Client: A tryptophan lies on a strand of the target, right in the binding site. What protein is this?

Consultant: It is ubiquitinyl hydrolase 1 from Strongyloidoidea, possibly just one domain. Nothing here is measured in a lab: structures and outcomes alike are computer predictions.

Client: The target sequence is: MGPPTPNTPSNSGFKFYHERQKKQLCLLHALNNLFQAPRFSKNDLDRLCEQMDKSAWWNAHRSFIGLGDYDANVLMAAVDKFGYTCTWFDRRSDPKIIQHEKIFGYIFNVPSESFFPFIKKRHWLSVIRFNGNQFVNLDSKLSYPQRVNNFNQFAEDLLTNGNTLILIHKREDVCI

The starting binder, a 64-residue minibinder, is: MDSDLTPQERAYLYELRRLIRRNVRKQAELRRKNGGKPLSAKAMDRFMRGVRKEQEELRKKYFS

This is the structural model for those sequences.
Amino acid sequence: MGPPTPNTPSNSGFKFYHERQKKQLCLLHALNNLFQAPRFSKNDLDRLCEQMDKSAWWNAHRSFIGLGDYDANVLMAAVDKFGYTCTWFDRRSDPKIIQHEKIFGYIFNVPSESFFPFIKKRHWLSVIRFNGNQFVNLDSKLSYPQRVNNFNQFAEDLLTNGNTLILIHKREDVCI
Amino acid sequence: MDSDLTPQERAYLYELRRLIRRNVRKQAELRRKNGGKPLSAKAMDRFMRGVRKEQEELRKKYFS
């Protein structure tokens, strides 16, 4: 048995589809990593933005103002295509209340580094559950998928710092 | 994947984009009324439940 890398689940017998971020397309990568397949192209997401300002999504990304509003609406429209919806998890709630068996995937919105310190840049990443009660971080900034050893602590740490958790689940399911 | 969009798909996407733009404007208005501060998770979830309903109804109009 060769030594596994400590940050990959390859020794679990599972392989994950993982897009690495090469540009500022983190929502696209989070969606494809969530669905474990190249379900969306940049063009697919651009079609969800206003036609007359085809760069509106990218212009908002560059300005970093209002980007989350477009991203959240685009995220919901994208997962709706496959029968899923979004629930915003109250950051004051204990992640232990999550009914994990009803969750397709977990989307986090976290801070990202910005060249200009006054610009508050955000980043989308996805986590999925596999093999019953194991979790993998599929963040496109990572070189490889990384196991999340304690999901509740991981989520609690992010939520305590003011970040966002969105639960992706089927429309008919109540997941909290 | 790669697609030649049908006229039905084009019409759906056209309406969906307009719906998204309208809801982004509503979110900005809600933030302004909240002193410019981000909405709480509960307020955001309540707003997005309305968005979900509108998007689902639109999809059913074109693809049910």

How do they meet?

Consultant: The binder lays two helices across the site. Helix 1 runs past target R47, L48, D69, Y70 and N73, while helix 2 covers M76, A77, D80 and that tryptophan, W88. Each candidate is compared with the parent, the best design so far.

Client: Do V51Q and R59Y, both in binder helix 2, sacrifice binding strength?

Consultant: Yes, predicted strength drops, and the binder's placement becomes uncertain. V51 only grazes target N73, while R59 forms a salt bridge with D80 and leans on K81. Tyrosine cannot supply that charge, though the polar glutamine at 51 may share the blame.

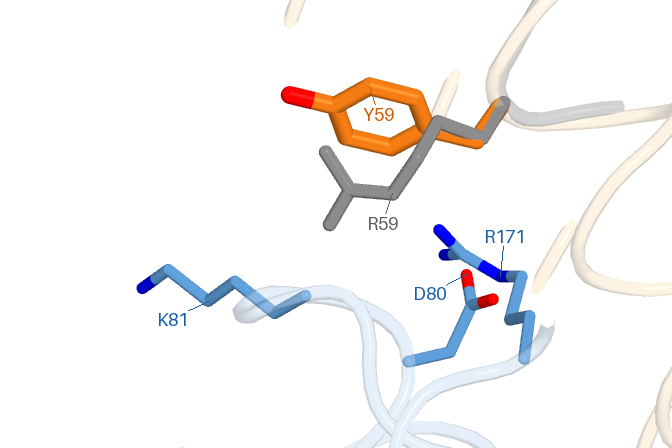
R59Y near target D80, K81 and R171, with the old side chain gray, the new one orange and target residues blue. These views use one predicted model apiece and draw its polar contacts as dashes; the description keeps to bonds found in a majority of the models.

Client: Would Q27R, in helix 1, make a stronger or a weaker binder?

Consultant: Much weaker, it seems, with no reliable complex predicted. Binder Q27 hydrogen-bonds to target D69 and N73. Arginine might look attractive beside an aspartate, but it is longer and cannot accept a hydrogen bond through its side chain, so it probably fits this spot poorly.

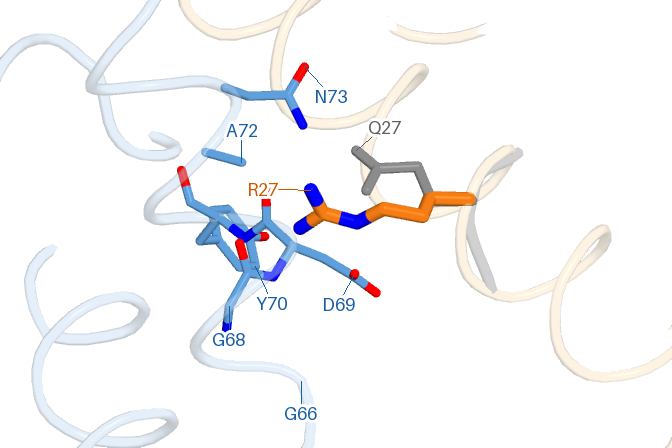
Q27R beside target D69, Y70, A72 and N73.

Client: Would R52A, in helix 2, leave the binder binding any differently from the parent?

Consultant: Yes, far more weakly in the prediction, and without a settled position. Binder R52 rests against target M76 and T85. Alanine presumably falls short of both, leaving that surface uncovered.

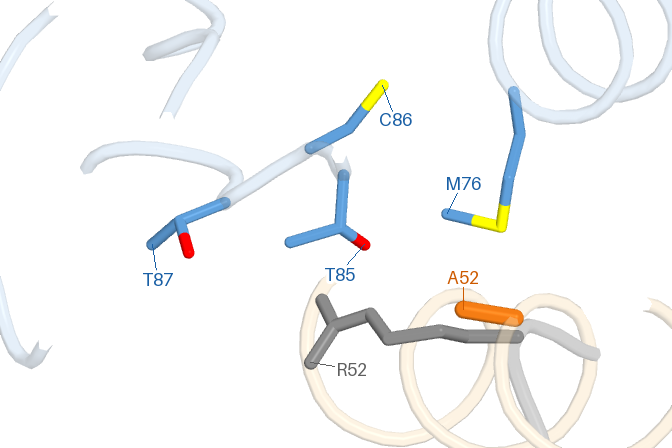
R52A near target M76, T85, C86 and T87.

Client: Does L16I, in helix 1, cost any strength?

Consultant: Yes, a great deal is predicted to go, along with any dependable docking. Binder L16 nestles against target L48 and A77. Isoleucine is just as hydrophobic but branches closer to the backbone, which suggests that shape matters on this patch.

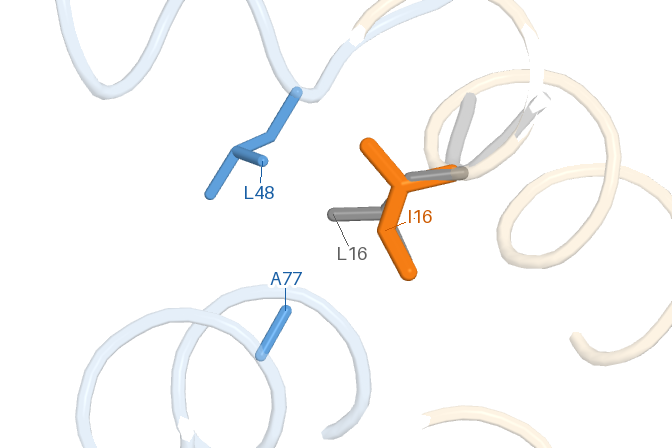
L16I next to target L48 and A77.

Client: Would Q27N be a stronger or a weaker candidate?

Consultant: Far weaker, the prediction says, and its placement is unclear. Asparagine keeps the amide but is one carbon shorter, so it may not reach target D69 and N73. Taken with arginine, this points to a need for glutamine's particular length and chemistry.

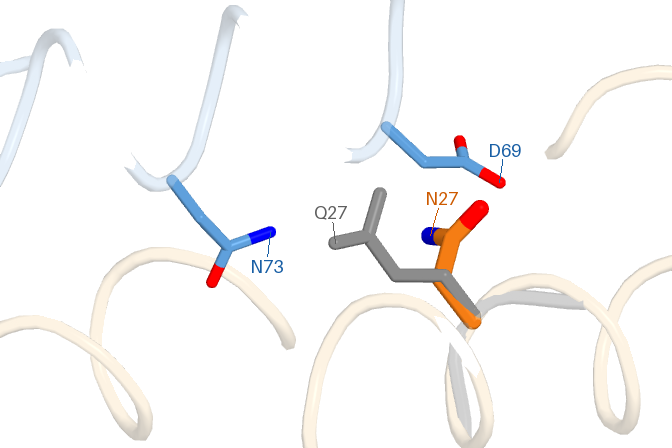
Q27N with target D69 and N73.

Client: Would M48K with Q55R, both in helix 2, change the binding?

Consultant: Yes, it is expected to be much weaker, with no trustworthy arrangement. Binder M48 lies against target N73, M76 and W88, and Q55 hydrogen-bonds to the backbone of A77. Both mutations bring positive charge onto largely nonpolar surface, a plausible penalty, but their effects cannot be separated.

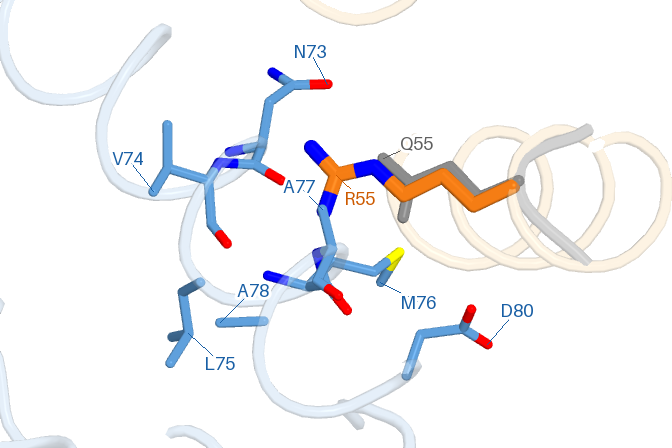
Q55R among target N73, M76, A77 and D80.

Client: Do L5I, in the opening loop, and R31E, in helix 1, give up strength?

Consultant: Yes, the predicted loss is large, and the docking is unresolved. Binder L5 touches target R47, and R31 makes a salt bridge with D69. Glutamate would turn that attraction into repulsion. It is the likelier culprit, although L5I may contribute.

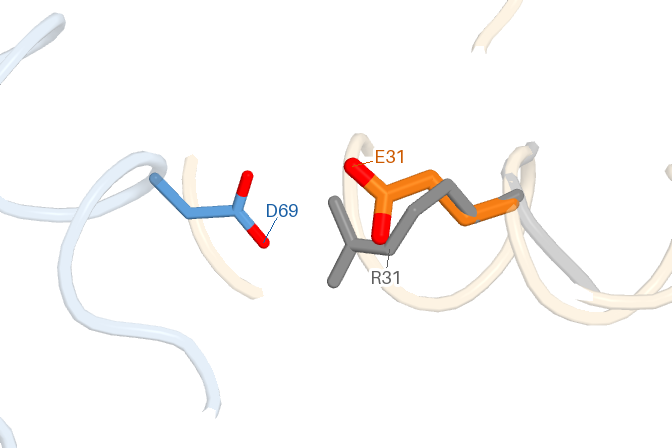
R31E near target D69.

Client: Is V51I alone a stronger or a weaker candidate?

Consultant: Much weaker as modelled, with no convincing fit. Binder V51 makes only glancing contact with target N73, which does not explain so large a drop. Room may be tight, since glutamine is also bigger than valine, but that is a guess.

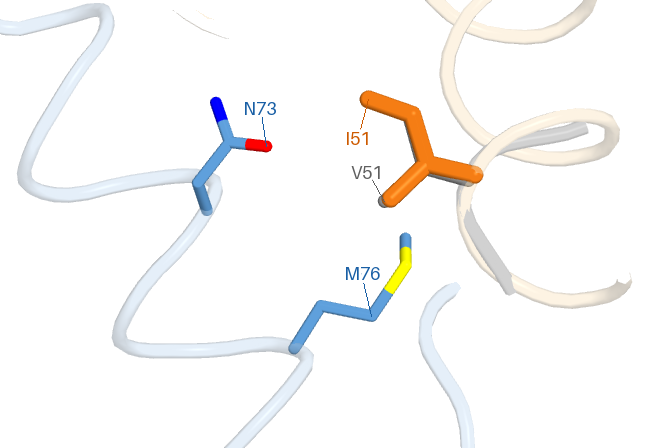
V51I close to target N73 and M76.

Client: Would Q55L bind any differently from the parent?

Consultant: Yes, far more strongly by prediction, so it becomes the parent. Binder residue 55 gives up its hydrogen bond to the backbone of target A77, and the leucine settles against M76 and D80. Covering the methionine with a nonpolar side chain seems worth more than that bond. Elsewhere, binder I20 trades target Y70 for A77, R21 reaches M52 and R59 sits closer against D80, while R52 leaves M76.

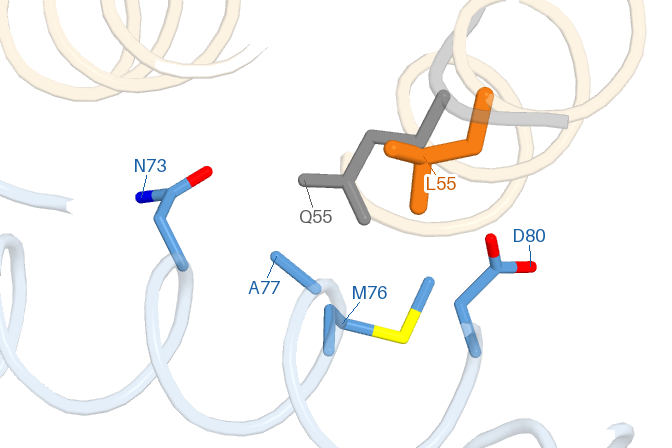
Q55L with target N73, M76, A77 and D80.

Client: Do Y14F and N23S, both in helix 1, sacrifice strength?

Consultant: Yes, heavily in the prediction, which no longer places the binder reliably. Binder Y14 just brushes target Q51, as N23 does N73. One mutation removes a hydroxyl and the other shortens a polar side chain, but such faint contacts leave the size of the loss unexplained.

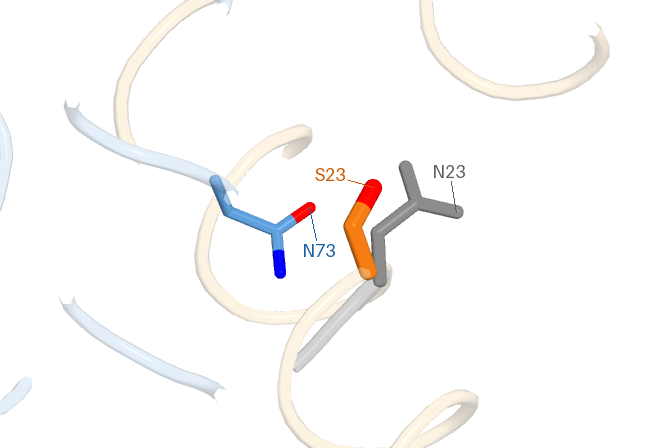
N23S beside target N73.

Client: Would D2E, in the opening loop, with A41E, in helix 2, be stronger or weaker?

Consultant: Far weaker, it appears, and the modelled complex is doubtful. Binder D2 has a salt bridge with target R47, which glutamate could in principle keep. A41 sits at the edge of W88, F89 and D90, where a larger, acidic residue might crowd the surface or repel D90. Neither mutation is isolated.

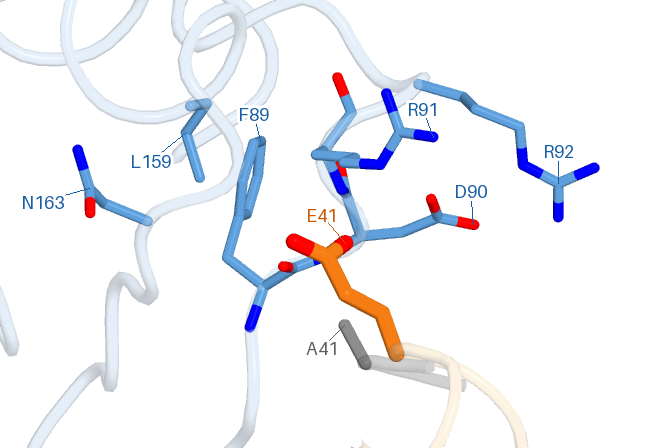
A41E near target F89, D90, R91 and R92.

Client: Would Y12W in helix 1 and R59Q in helix 2 alter the binding?

Consultant: Yes, computed binding is much weaker. Binder Y12 skims target D80, whereas the tryptophan finds no lasting partner. Q59 only grazes D80, so the salt bridge is gone. New contacts from binder M1 and D4 to target R47, and from A28 to F64, do not compensate. Both replacements of R59 fit a need for its charge, even near target R171, but each comes with a second mutation.

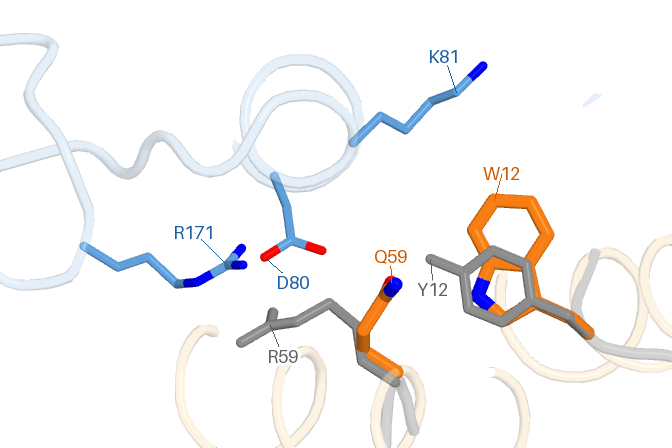
R59Q and Y12W near target D80, K81 and R171.

Client: Does G36P, in the loop between the helices, cost strength?

Consultant: Yes, a lot, according to the prediction. Neither residue has a persistent contact with the target, so the interface offers no explanation. Glycine can adopt backbone angles that proline cannot, and the turn may need them to align the helices.

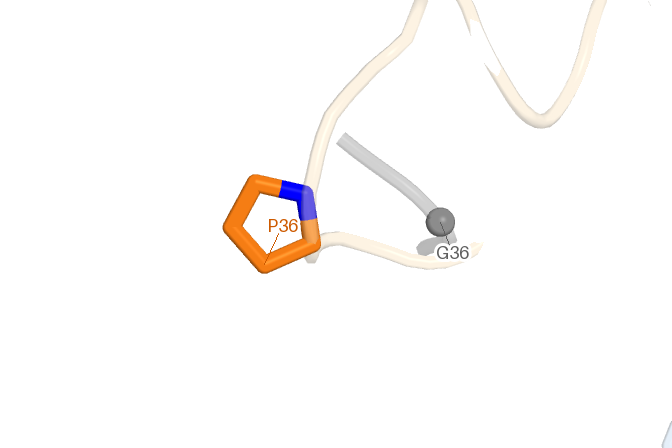
G36P, with no target residue close enough to be drawn.

Client: Would R17A with V24L, both in helix 1, make a stronger or a weaker candidate?

Consultant: Stronger, the prediction suggests, and both mutations pass into the new parent. Binder V24 touches target D69, Y70 and N73. Leucine lets go of N73 but extends to W57, W58 and I65, a hydrophobic cluster that suits it. A17 keeps only Q51 from among arginine's neighbours R47, L48 and Q51, while binder L13 picks up L48 and Q51, and L5 meets R47.

Some things are lost: the salt bridge from binder D2 to target R47, the contact of I20 with A77 and the hydrogen bond from Q27 to D69. The added hydrophobic contact is a tempting explanation, but the gain belongs to the pair.

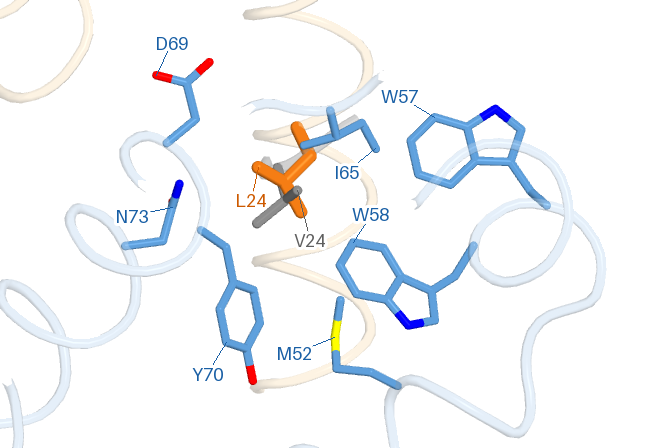
V24L among target W57, W58, I65, D69 and Y70.

Client: Would M1S, at the binder's tip, and E56Q, in helix 2, make any difference?

Consultant: Yes, predicted binding is far weaker, and the pose is in doubt. Binder M1 lightly touches target N43 and R47, and E56 has no regular partner on the target. These contacts do not account for the result, though E56 might help stabilize its own helix.

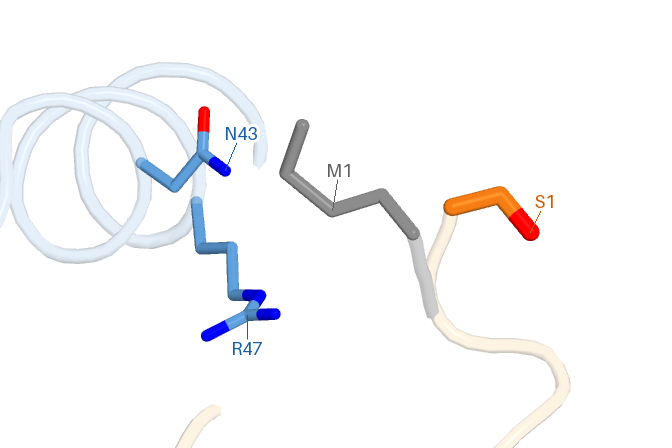
M1S near target N43 and R47.

Client: Do P38E, in the connecting loop, and M48F, in helix 2, sacrifice strength?

Consultant: No, predicted strength is about the same, so the parent stays. Binder residue 38 makes no sustained contact either way. F48 keeps methionine's contacts with target A72, M76 and W88 and adds N73. This patch apparently accepts an aromatic ring, in keeping with a preference for nonpolar bulk over the earlier lysine.

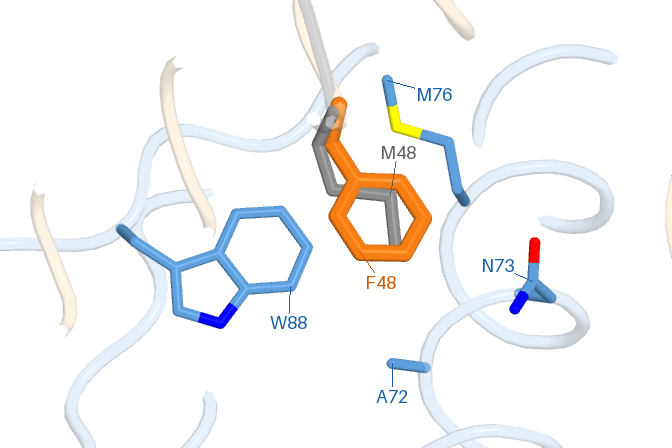
M48F against target A72, N73, M76 and W88.

Client: Is D45E with R52I, both in helix 2, stronger or weaker?

Consultant: Much weaker as computed, with no clear way of docking. Binder D45 lies against target T87 and W88 and hydrogen-bonds to the W88 backbone, while R52 now hydrogen-bonds to T85. Glutamate may overshoot the first bond, and isoleucine cannot make the second. Either could be responsible, though R52A also suggests that arginine's reach matters.

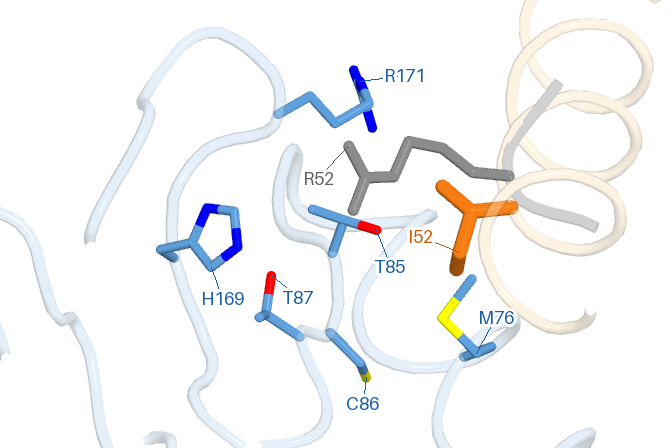
R52I near target M76, T85, T87 and H169.

Client: Would Q27R with L55E bind any differently from the parent?

Consultant: Yes, much more weakly in the model, which cannot place it with confidence. Binder Q27 touches target D69 and hydrogen-bonds to N73, and arginine there already fares badly alone in the starting design. L55 covers M76, A77 and D80, so glutamate would put a charge on nonpolar surface beside another acid. That looks unfavorable, but its share is unknown.

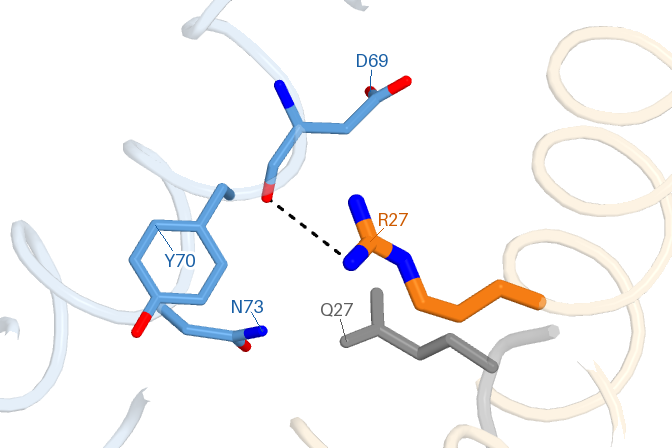
Q27R alongside target D69, Y70 and N73.

Client: Which design comes out best overall?

Consultant: The one carrying Q55L, R17A and V24L. It is predicted to bind far better than the start, with a confidently modelled interface. Its sequence is: MDSDLTPQERAYLYELARLIRRNLRKQAELRRKNGGKPLSAKAMDRFMRGVRKELEELRKKYFS

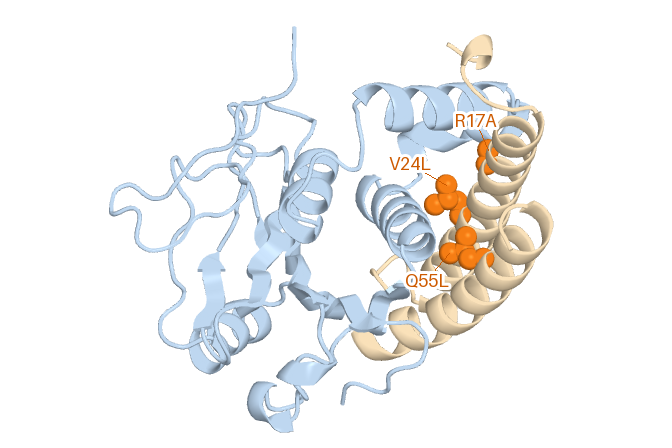
The whole final complex, with the target pale blue, the binder pale orange and side chains that differ from the start as orange spheres.

Client: What does this target want from a binder?

Consultant: The predictions favor well-fitted nonpolar side chains along both helices. Leucine at binder position 55, over target M76, A77 and D80, is the clearest gain. Leucine at 16 suits L48 and A77, with binder L13 and I20 also covering L48. Leucine at 24, introduced alongside alanine at 17, reaches W57, W58 and I65. Methionine or, apparently, phenylalanine at 48 covers M76 and W88.

Around these, the predictions favor precisely placed polar groups: glutamine at binder position 27 for target N73, and arginine at 52 for T85. Aspartate at 45 for the W88 backbone, and arginines at 31 and 59 for D69 and D80, also look worth keeping, though that evidence comes from paired mutations.

They disfavor proline at binder position 36 and probably charge at 48 or 55, or acids facing target D69 and D90. Even conservative swaps call for caution, since L16I, Q27N and V51I each bring a large predicted loss.